Target, bacterial large ribosomal subunit protein bL17: MRHKLAGRKFNRTSAHRQAMFKNMAVSLIEHELIKTTLPKAKDLRRVIEPMITHAKNNDTVAARRLAFARLRDRAAVQKLFAELAPRYQERAGGYVRILKCDFRAGDQAPMAYVELVDRPVAE

Starting nanobody: QLQLVESGGGLVQAGGSMRLSCAASGSGRFFLSGWHRQAPGKQRELVAAIARRLPEYDDSVKGRFTISRDNTKNTVYLQMNSLKVEDTAVYYCARQERGEDSETYWGQGTQVTVSS

Here is the predicted structure of the unmutated complex.
Amino acid sequence: MRHKLAGRKFNRTSAHRQAMFKNMAVSLIEHELIKTTLPKAKDLRRVIEPMITHAKNNDTVAARRLAFARLRDRAAVQKLFAELAPRYQERAGGYVRILKCDFRAGDQAPMAYVELVDRPVAE
Amino acid sequence: QLQLVESGGGLVQAGGSMRLSCAASGSGRFFLSGWHRQAPGKQRELVAAIARRLPEYDDSVKGRFTISRDNTKNTVYLQMNSLKVEDTAVYYCARQERGEDSETYWGQGTQVTVSS
């Protein structure tokens, strides 16, 4: 059968992707540099940058609890608010850099490195 | 103009060691650096790469080869120990600049020959 039926009814990838990206988000916060596929790198950026923006603008008990509900890792939440949020106070966004890896291009899945940027003013 | 200058190749007996160097001229800022090799009759393959502090190795060289970098000299190194005849190839340095539209620069290649 070539006809698509109701795509939205049968699409469970949003919840699955959110669960998968919790572990990558914690790893990125902890190590500040990870390697993954390019599509996952782009999706991880969409998860992490709002978390950093929220932490910059709203360091309250409620905000920390919300971050914990998403990350499920106390050390990652602590670093997000104590280190990352202050680091990016003067940056209007773009806290994550994605670097394509050309070294194994071709038929293999595209890979990328995801890193947290340091001080944008110094560069 | 940015150039990669490779050095350190040559002839070595099996079981021996050799270190390759790849220095960049100019002010290039590289995120990813690595070494590829091409043996006669084979396709070029990645041997080792390093992104900032994160090294990766092909399974055939794990435990024998070590990639490292010296940012003050803008140089990447490949230390090759316990060399085998099958390691004989032309080794190419590759380095990729930081940025989303980054370019990859390649060295001219250096011959490594491992004799039995």
């Amino acid at each position: 059968m070539r006809h698509k039926l109701a795509g939205r009814k049968f699409n469970r990838t949003s919840a699955h992707r959110q669960a998968m990206f919790k572990n990558m988000a914690v790893s990125l916060i902890e190590h500040e540099l990870i390697k993954t596929t390019l599509p996952k790198a782009k999706d991880l950026r969409r998860v992490i940058e709002p978390m950093i923006t929220h932490a910059k603008n709203n360091d309250t008990v409620a905000a920390r609890r919300l971050a914990f509900a998403r990350l499920r890792d106390r050390a990652a939440v602590q670093k997000l608010f104590a280190e990352l949020a202050p680091r990016y106070q003067e940056r209007a966004g773009g806290y994550v850099r994605i670097l394509k890896c050309d070294f194994r291009a071709g038929d293999q899945a595209p890979m990328a490195y995801v890193e947290l940027v340091d001080r944008p003013v110094a560069e | 103009q940015l150039q990669l200058v490779e050095s350190g190749g040559g002839l070595v007996q099996a079981g021996g060691s050799m270190r390759l160097s790849c220095a960049a001229s100019g002010s290039g800022r590289f995120f990813l650096s690595g070494w590829h090799r091409q043996a006669p009759g084979k396709q070029r393959e990645l041997v080792a790469a390093i992104a900032r502090r994160l090294p990766e190795y092909d399974d055939s060289v794990k435990g024998r080869f070590t990639i490292s970098r010296d940012n003050t000299k803008n140089t990447v190194y490949l230390q090759m120990n316990s060399l085998k005849v099958e390691d004989t190839a032309v080794y190419y340095c590759a380095r990729q600049e930081r940025g989303e539209d980054s370019e990859t620069y390649w060295g001219q290649g250096t011959q490594v020959t491992v004799s039995s």

The site lies mainly on target strands carrying L33, K35, R97, L99, Y113 and E115, and a loop carrying C101, D102 and F103. All structures and binding effects here come from computation rather than experiment. Numbering is sequential along each chain, and substituted positions are always the binder's.

What follows from F to I at position 31 and R to E at position 53, where phenylalanine rests against target L99 and Y113 and arginine hydrogen-bonds to the target's H31 backbone?

The modelled interaction gets weaker than the start's, and no reliable binding arrangement emerges. Lost aromatic packing or the reversed charge could be responsible.

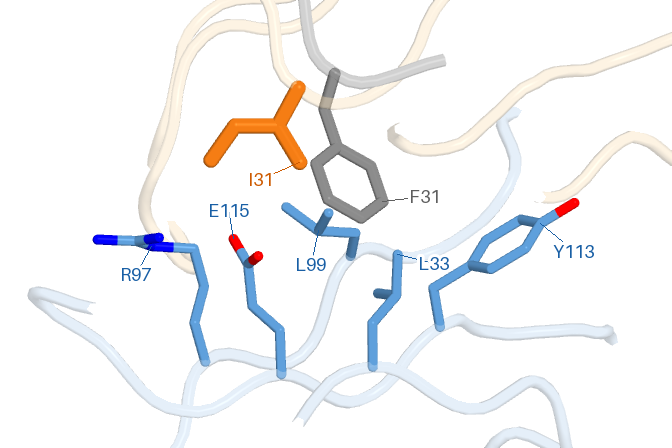
F to I at position 31 near target L99 and Y113, with the old side chain gray, the new orange and the target blue. Throughout, dashed lines are the polar contacts of just the one model drawn; the text counts only contacts that most of the models share.

Binder R52 touches target L33 and forms a salt bridge with E115, close to the like-charged R97, while binder G99 grazes target L99. How do R to G at position 52 and G to S at position 99 fare?

Predicted binding stays about level, so the start remains the current lead. Binder R98 takes over the bridge to target E115, perhaps compensating for the lost arginine.

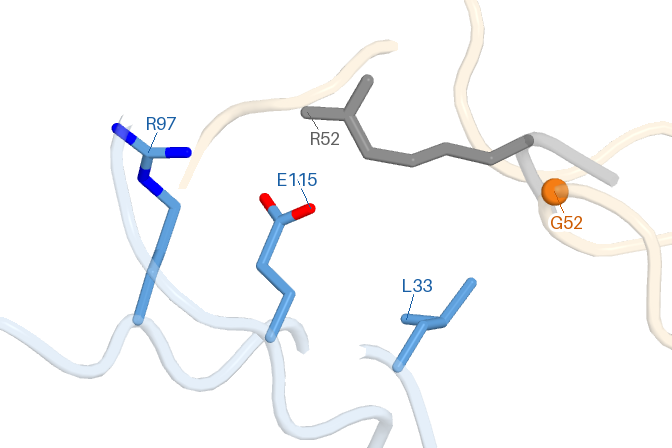
R to G at position 52 near target L33, R97 and E115.

What if R to A at position 52 accompanies G to N at position 34, where glycine brushes target F103?

This is a far poorer predicted binder, with no dependable pose. Since position 52 can lose its side chain, asparagine crowding target F103 is the likelier cause.

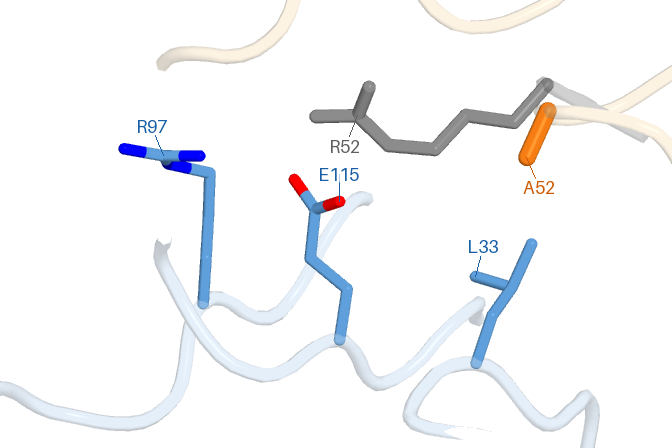
R to A at position 52, overlaid on the earlier pose, near target L33 and E115.

Binder S102 makes no steady contact. What does S to G at position 102 do alongside G to S at position 99?

The modelled interaction gets stronger, making this the current lead. The new glycine grazes target D102, binder Q96 packs against that aspartate, and binder R98 pairs with target E115. Glycine's flexibility may help CDR3 settle, though neither substitution is tested alone.

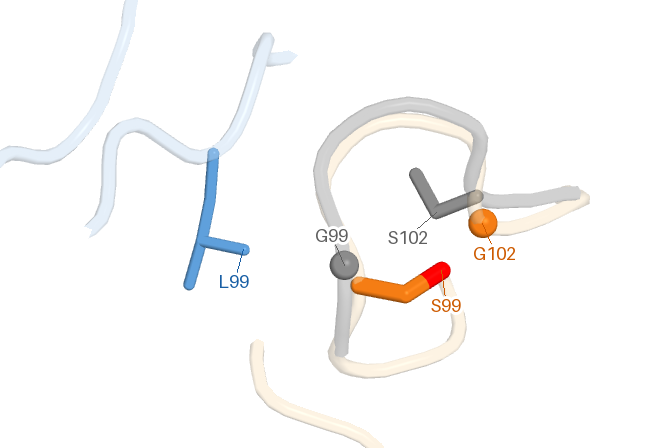
G to S at position 99 and S to G at position 102, with target L99.

Binder L32 lies against target C101, F103 and Y113, and binder A49 also meets F103. What comes of L to W at position 32 with A to L at position 49?

Predicted binding is much weaker, and the nanobody's placement becomes uncertain. The space around target F103 probably cannot take so much added bulk.

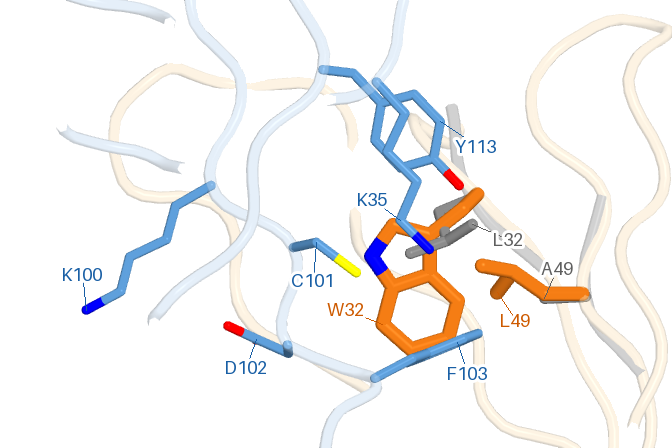
L to W at position 32 and A to L at position 49, overlaid on the earlier pose, near target F103 and Y113.

Binder R29 has no steady partner, while binder R98 bridges to target E115 near the positive R97 and R119. How do R to D at position 29 and R to Y at position 98 compare?

They give a better predicted binder, and both carry forward. Tyrosine hydrogen-bonds to target R97 and E115 and lies against both and L99. Trading charge repulsion for ring packing may help, but the aspartate could also contribute.

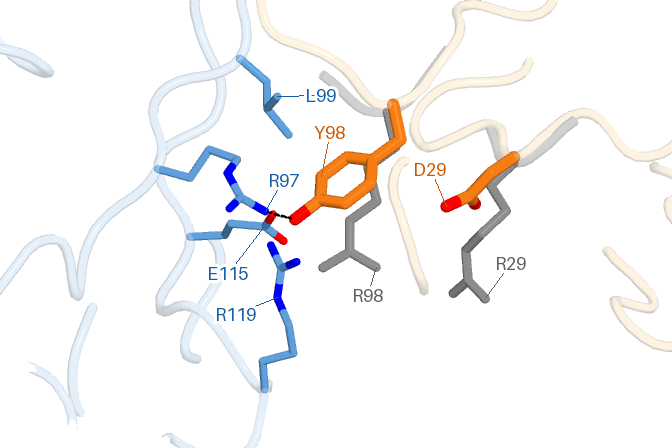
R to Y at position 98 and R to D at position 29, with target R97, L99 and E115.

What about S to I at position 33 and G to Y at position 102, whose present residues skim target F103 and D102 respectively?

The modelled interaction weakens sharply, leaving no convincing pose. Either larger side chain might obstruct the target loop, or CDR3 may miss its flexible glycine.

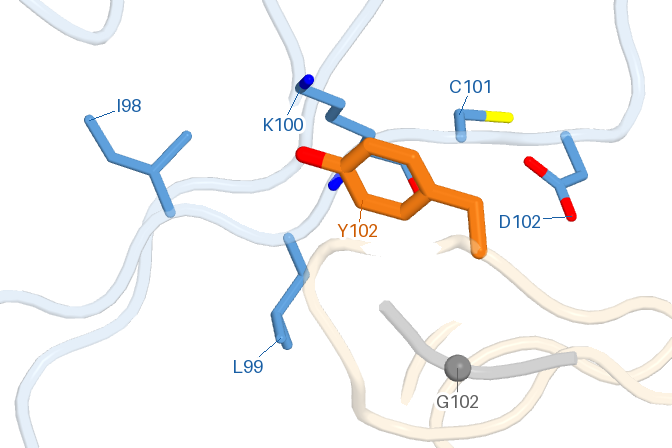
G to Y at position 102, overlaid on the earlier pose, near target K100 and D102.

Binder F31 still covers target L99 and Y113, and binder R52 meets target L33 and E115. What results from F to I at position 31 with R to G at position 52?

The design is a much poorer predicted binder. Isoleucine keeps the ring's partners, but the arginine's salt bridge goes and binder L32 loses target C101. Because glycine at 52 is tolerated earlier, suspicion falls on the missing ring.

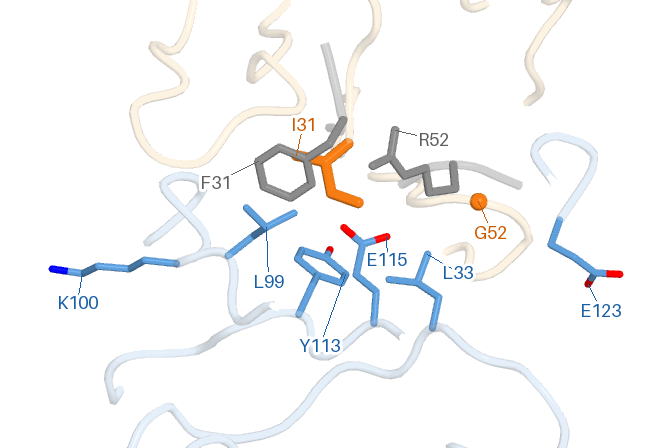
F to I at position 31 and R to G at position 52, near target L33, L99 and Y113.

Binder Q96 hydrogen-bonds to the target backbone at K100 and D102, and binder L32 nestles against target F103. What is the effect of L to F at position 32 with Q to H at position 96?

Modelled binding falls steeply, with no trustworthy pose. Histidine may not reproduce glutamine's hydrogen bonds, and phenylalanine may be too bulky.

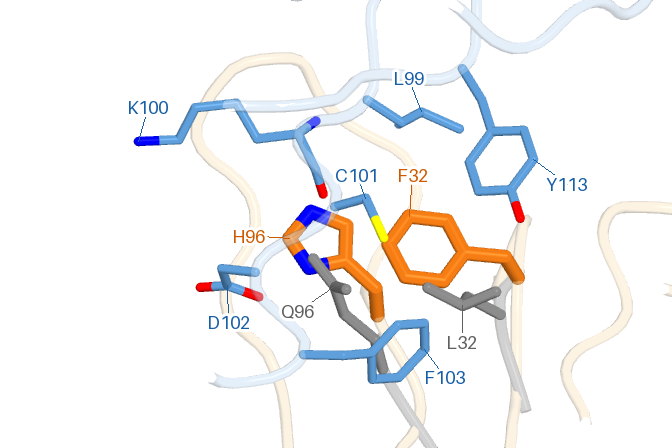
L to F at position 32 and Q to H at position 96, near target K100, D102 and F103.

Suppose F to I at position 31 comes with R to Y at position 95, where arginine only brushes target F103. What then?

The modelled interaction is far weaker and its geometry unresolved. This fits a need for the ring at 31, although the tyrosine may do harm too.

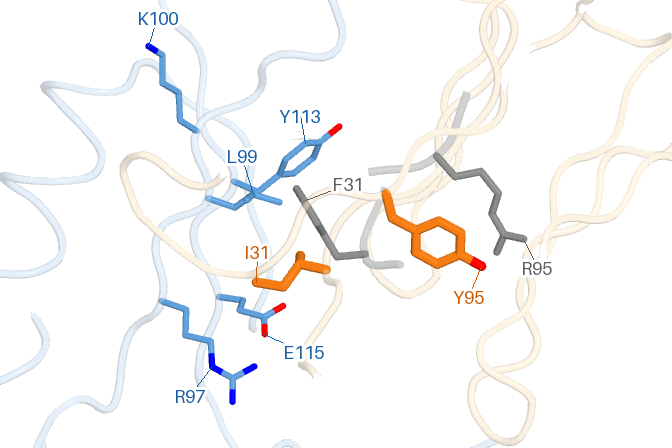
F to I at position 31 and R to Y at position 95, with target L99 and Y113.

Binder E56 forms a salt bridge with target K35, and binder A94 sits against target F103. How does the design respond to E to N at position 56 and A to L at position 94?

It becomes a far poorer predicted binder that cannot be placed reliably. Losing the charge pair and crowding target F103 are both plausible causes.

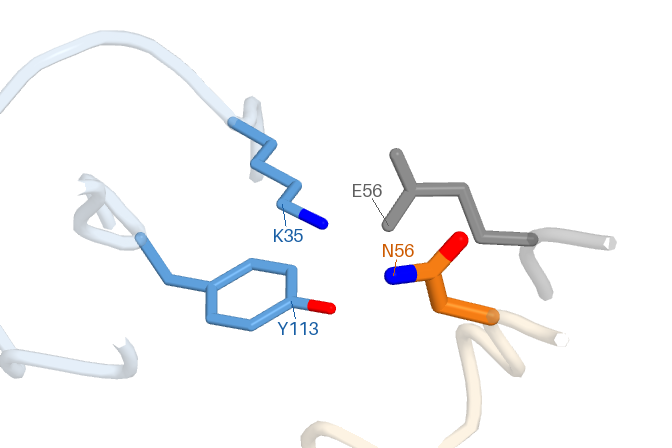
E to N at position 56 near target K35 and Y113.

What do F to V at position 31 and R to V at position 52 bring, replacing partners of target L99 and L33 respectively?

A much weaker modelled interaction results, without a settled pose. Valine probably covers too little of the surface that phenylalanine spans.

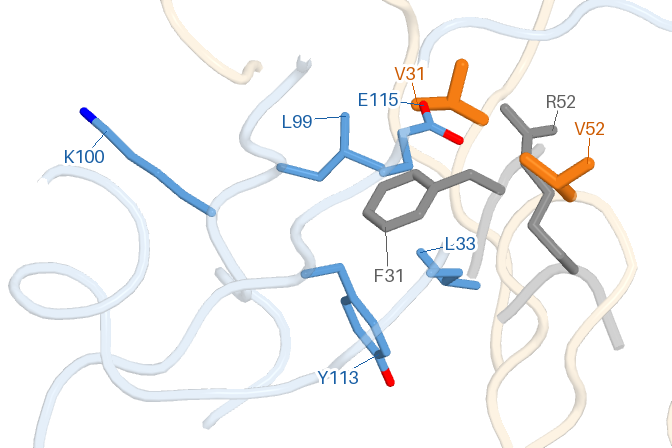
F to V at position 31 and R to V at position 52, near target L33, L99 and Y113.

Binder S33 grazes target F103, and binder Y98 engages target R97, L99 and E115. Where do S to Q at position 33 and Y to R at position 98 leave the design?

Predicted binding is essentially unchanged, and the current lead stays. Glutamine still only grazes target F103. Arginine lies along target R97 and L99 and bridges to E115 in place of binder R52, suggesting that tyrosine is not essential here.

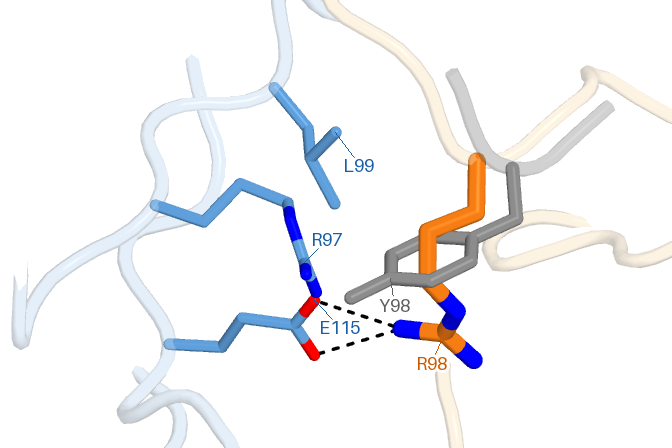
Y to R at position 98 near target R97, L99 and E115.

What happens with E to A at position 56 and Q to H at position 96, which replace partners of target K35 and the K100 and D102 backbone?

The modelled interaction gets much weaker, and no clear pose remains. Both substitutions probably disrupt polar anchors, but their effects cannot be separated.

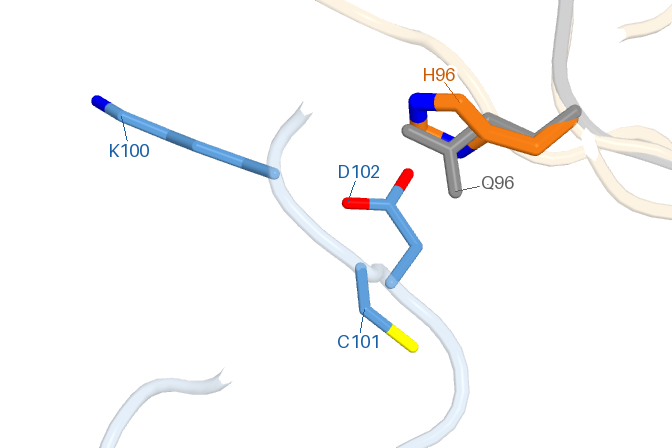
Q to H at position 96, overlaid on the earlier pose, near target K100 and D102.

Binder L32 and A51 both touch target Y113. How do L to I at position 32 and A to W at position 51 turn out?

This design is a poorer predicted binder. Tryptophan reaches target K35 as well as Y113, but isoleucine loses Y113 and binder R52 leaves target L33. The large ring may displace its neighbours.

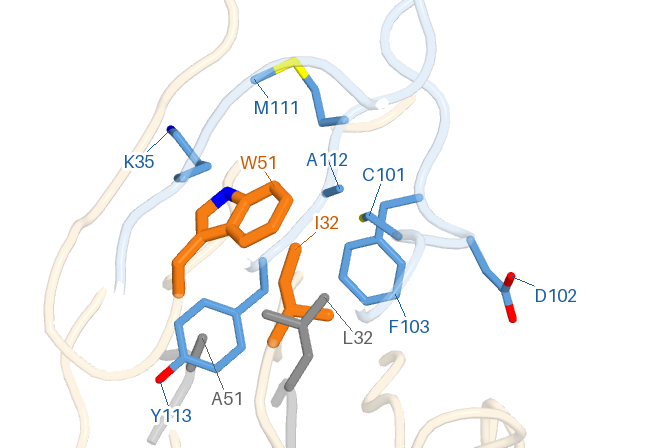
A to W at position 51 and L to I at position 32, near target K35, F103 and Y113.

Binder R52 contacts target L33 and E115, whereas binder P55 has no lasting contact. What does R to G at position 52 yield with P to I at position 55?

The modelled interaction gets stronger, and this becomes the current lead. Isoleucine finds no steady partner, but binder L54 gains target I34 and Y113, and binder E100 makes a backbone-to-backbone hydrogen bond with target K100. Adding glycine and removing proline may let CDR2 fit more closely.

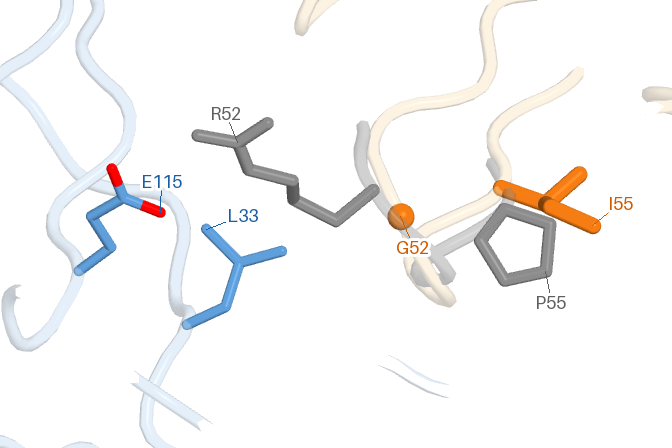
R to G at position 52 and P to I at position 55, with target L33 and E115.

Binder L54 now rests on target L33, I34 and Y113, and binder Q96 still holds the target backbone. What follows L to N at position 54 with Q to H at position 96?

Predicted binding weakens greatly, with no credible pose. Polar asparagine probably suits this hydrophobic patch badly, though histidine at 96 also features in earlier large losses.

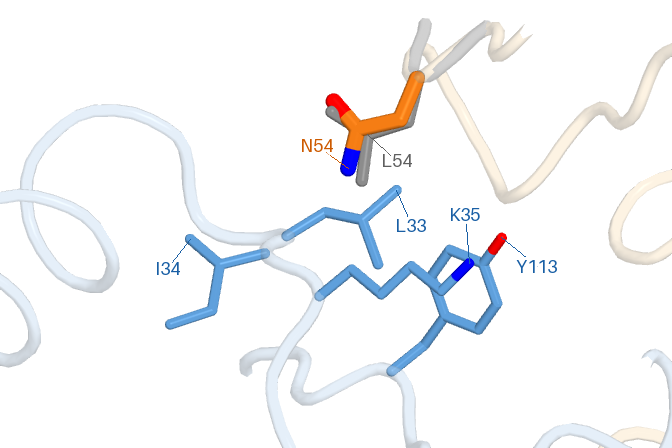
L to N at position 54, overlaid on the earlier pose, near target L33, I34 and Y113.

Binder G34 skims target F103, and binder E100 contacts target R97 and K100. How do G to D at position 34 and E to D at position 100 perform?

They make a far poorer predicted binder of uncertain placement. A charge beside target F103 may be costly, and the shorter acid at 100 may reach target R97 less well.

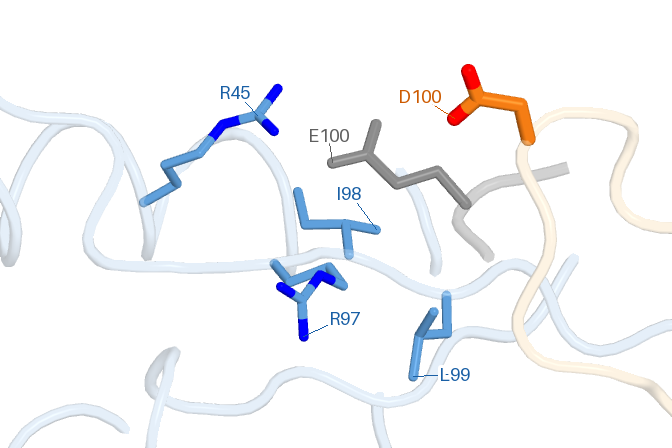
E to D at position 100, overlaid on the earlier pose, near target R45 and R97.

The best design overall, a far better predicted binder than the start, carries D29, G52, I55, Y98, S99 and G102: QLQLVESGGGLVQAGGSMRLSCAASGSGDFFLSGWHRQAPGKQRELVAAIAGRLIEYDDSVKGRFTISRDNTKNTVYLQMNSLKVEDTAVYYCARQEYSEDGETYWGQGTQVTVSS

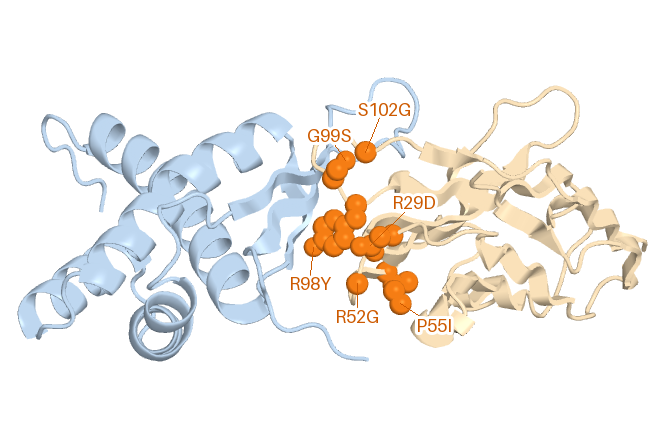
The final complex, with the target pale blue, the binder pale orange and side chains that differ from the start as orange spheres.

The predictions favor a closely fitted hydrophobic centre: aromatic binder F31 over target L99 and Y113, binder L32 against target C101, F103 and Y113, and binder L54 on target L33, I34 and Y113. Around target F103, they favor keeping binder G34, A49 and A94 small alongside H36, and binder A51 likewise stays small against target Y113.

Among polar contacts, they favor glutamine at 96 for the target backbone, an acid at 56 for target K35, and tyrosine or arginine at 98 for target L99 and E115. Binder E100, D101 and T104 add contacts with target R97, K100 and D102, and glycines at 52 and 102 may help the loops settle. Since the substitutions come in pairs, individual roles remain inferences, but the predictions argue against shrinking position 31, adding bulk or charge at the small positions around target F103, making position 54 polar, or placing histidine at 96.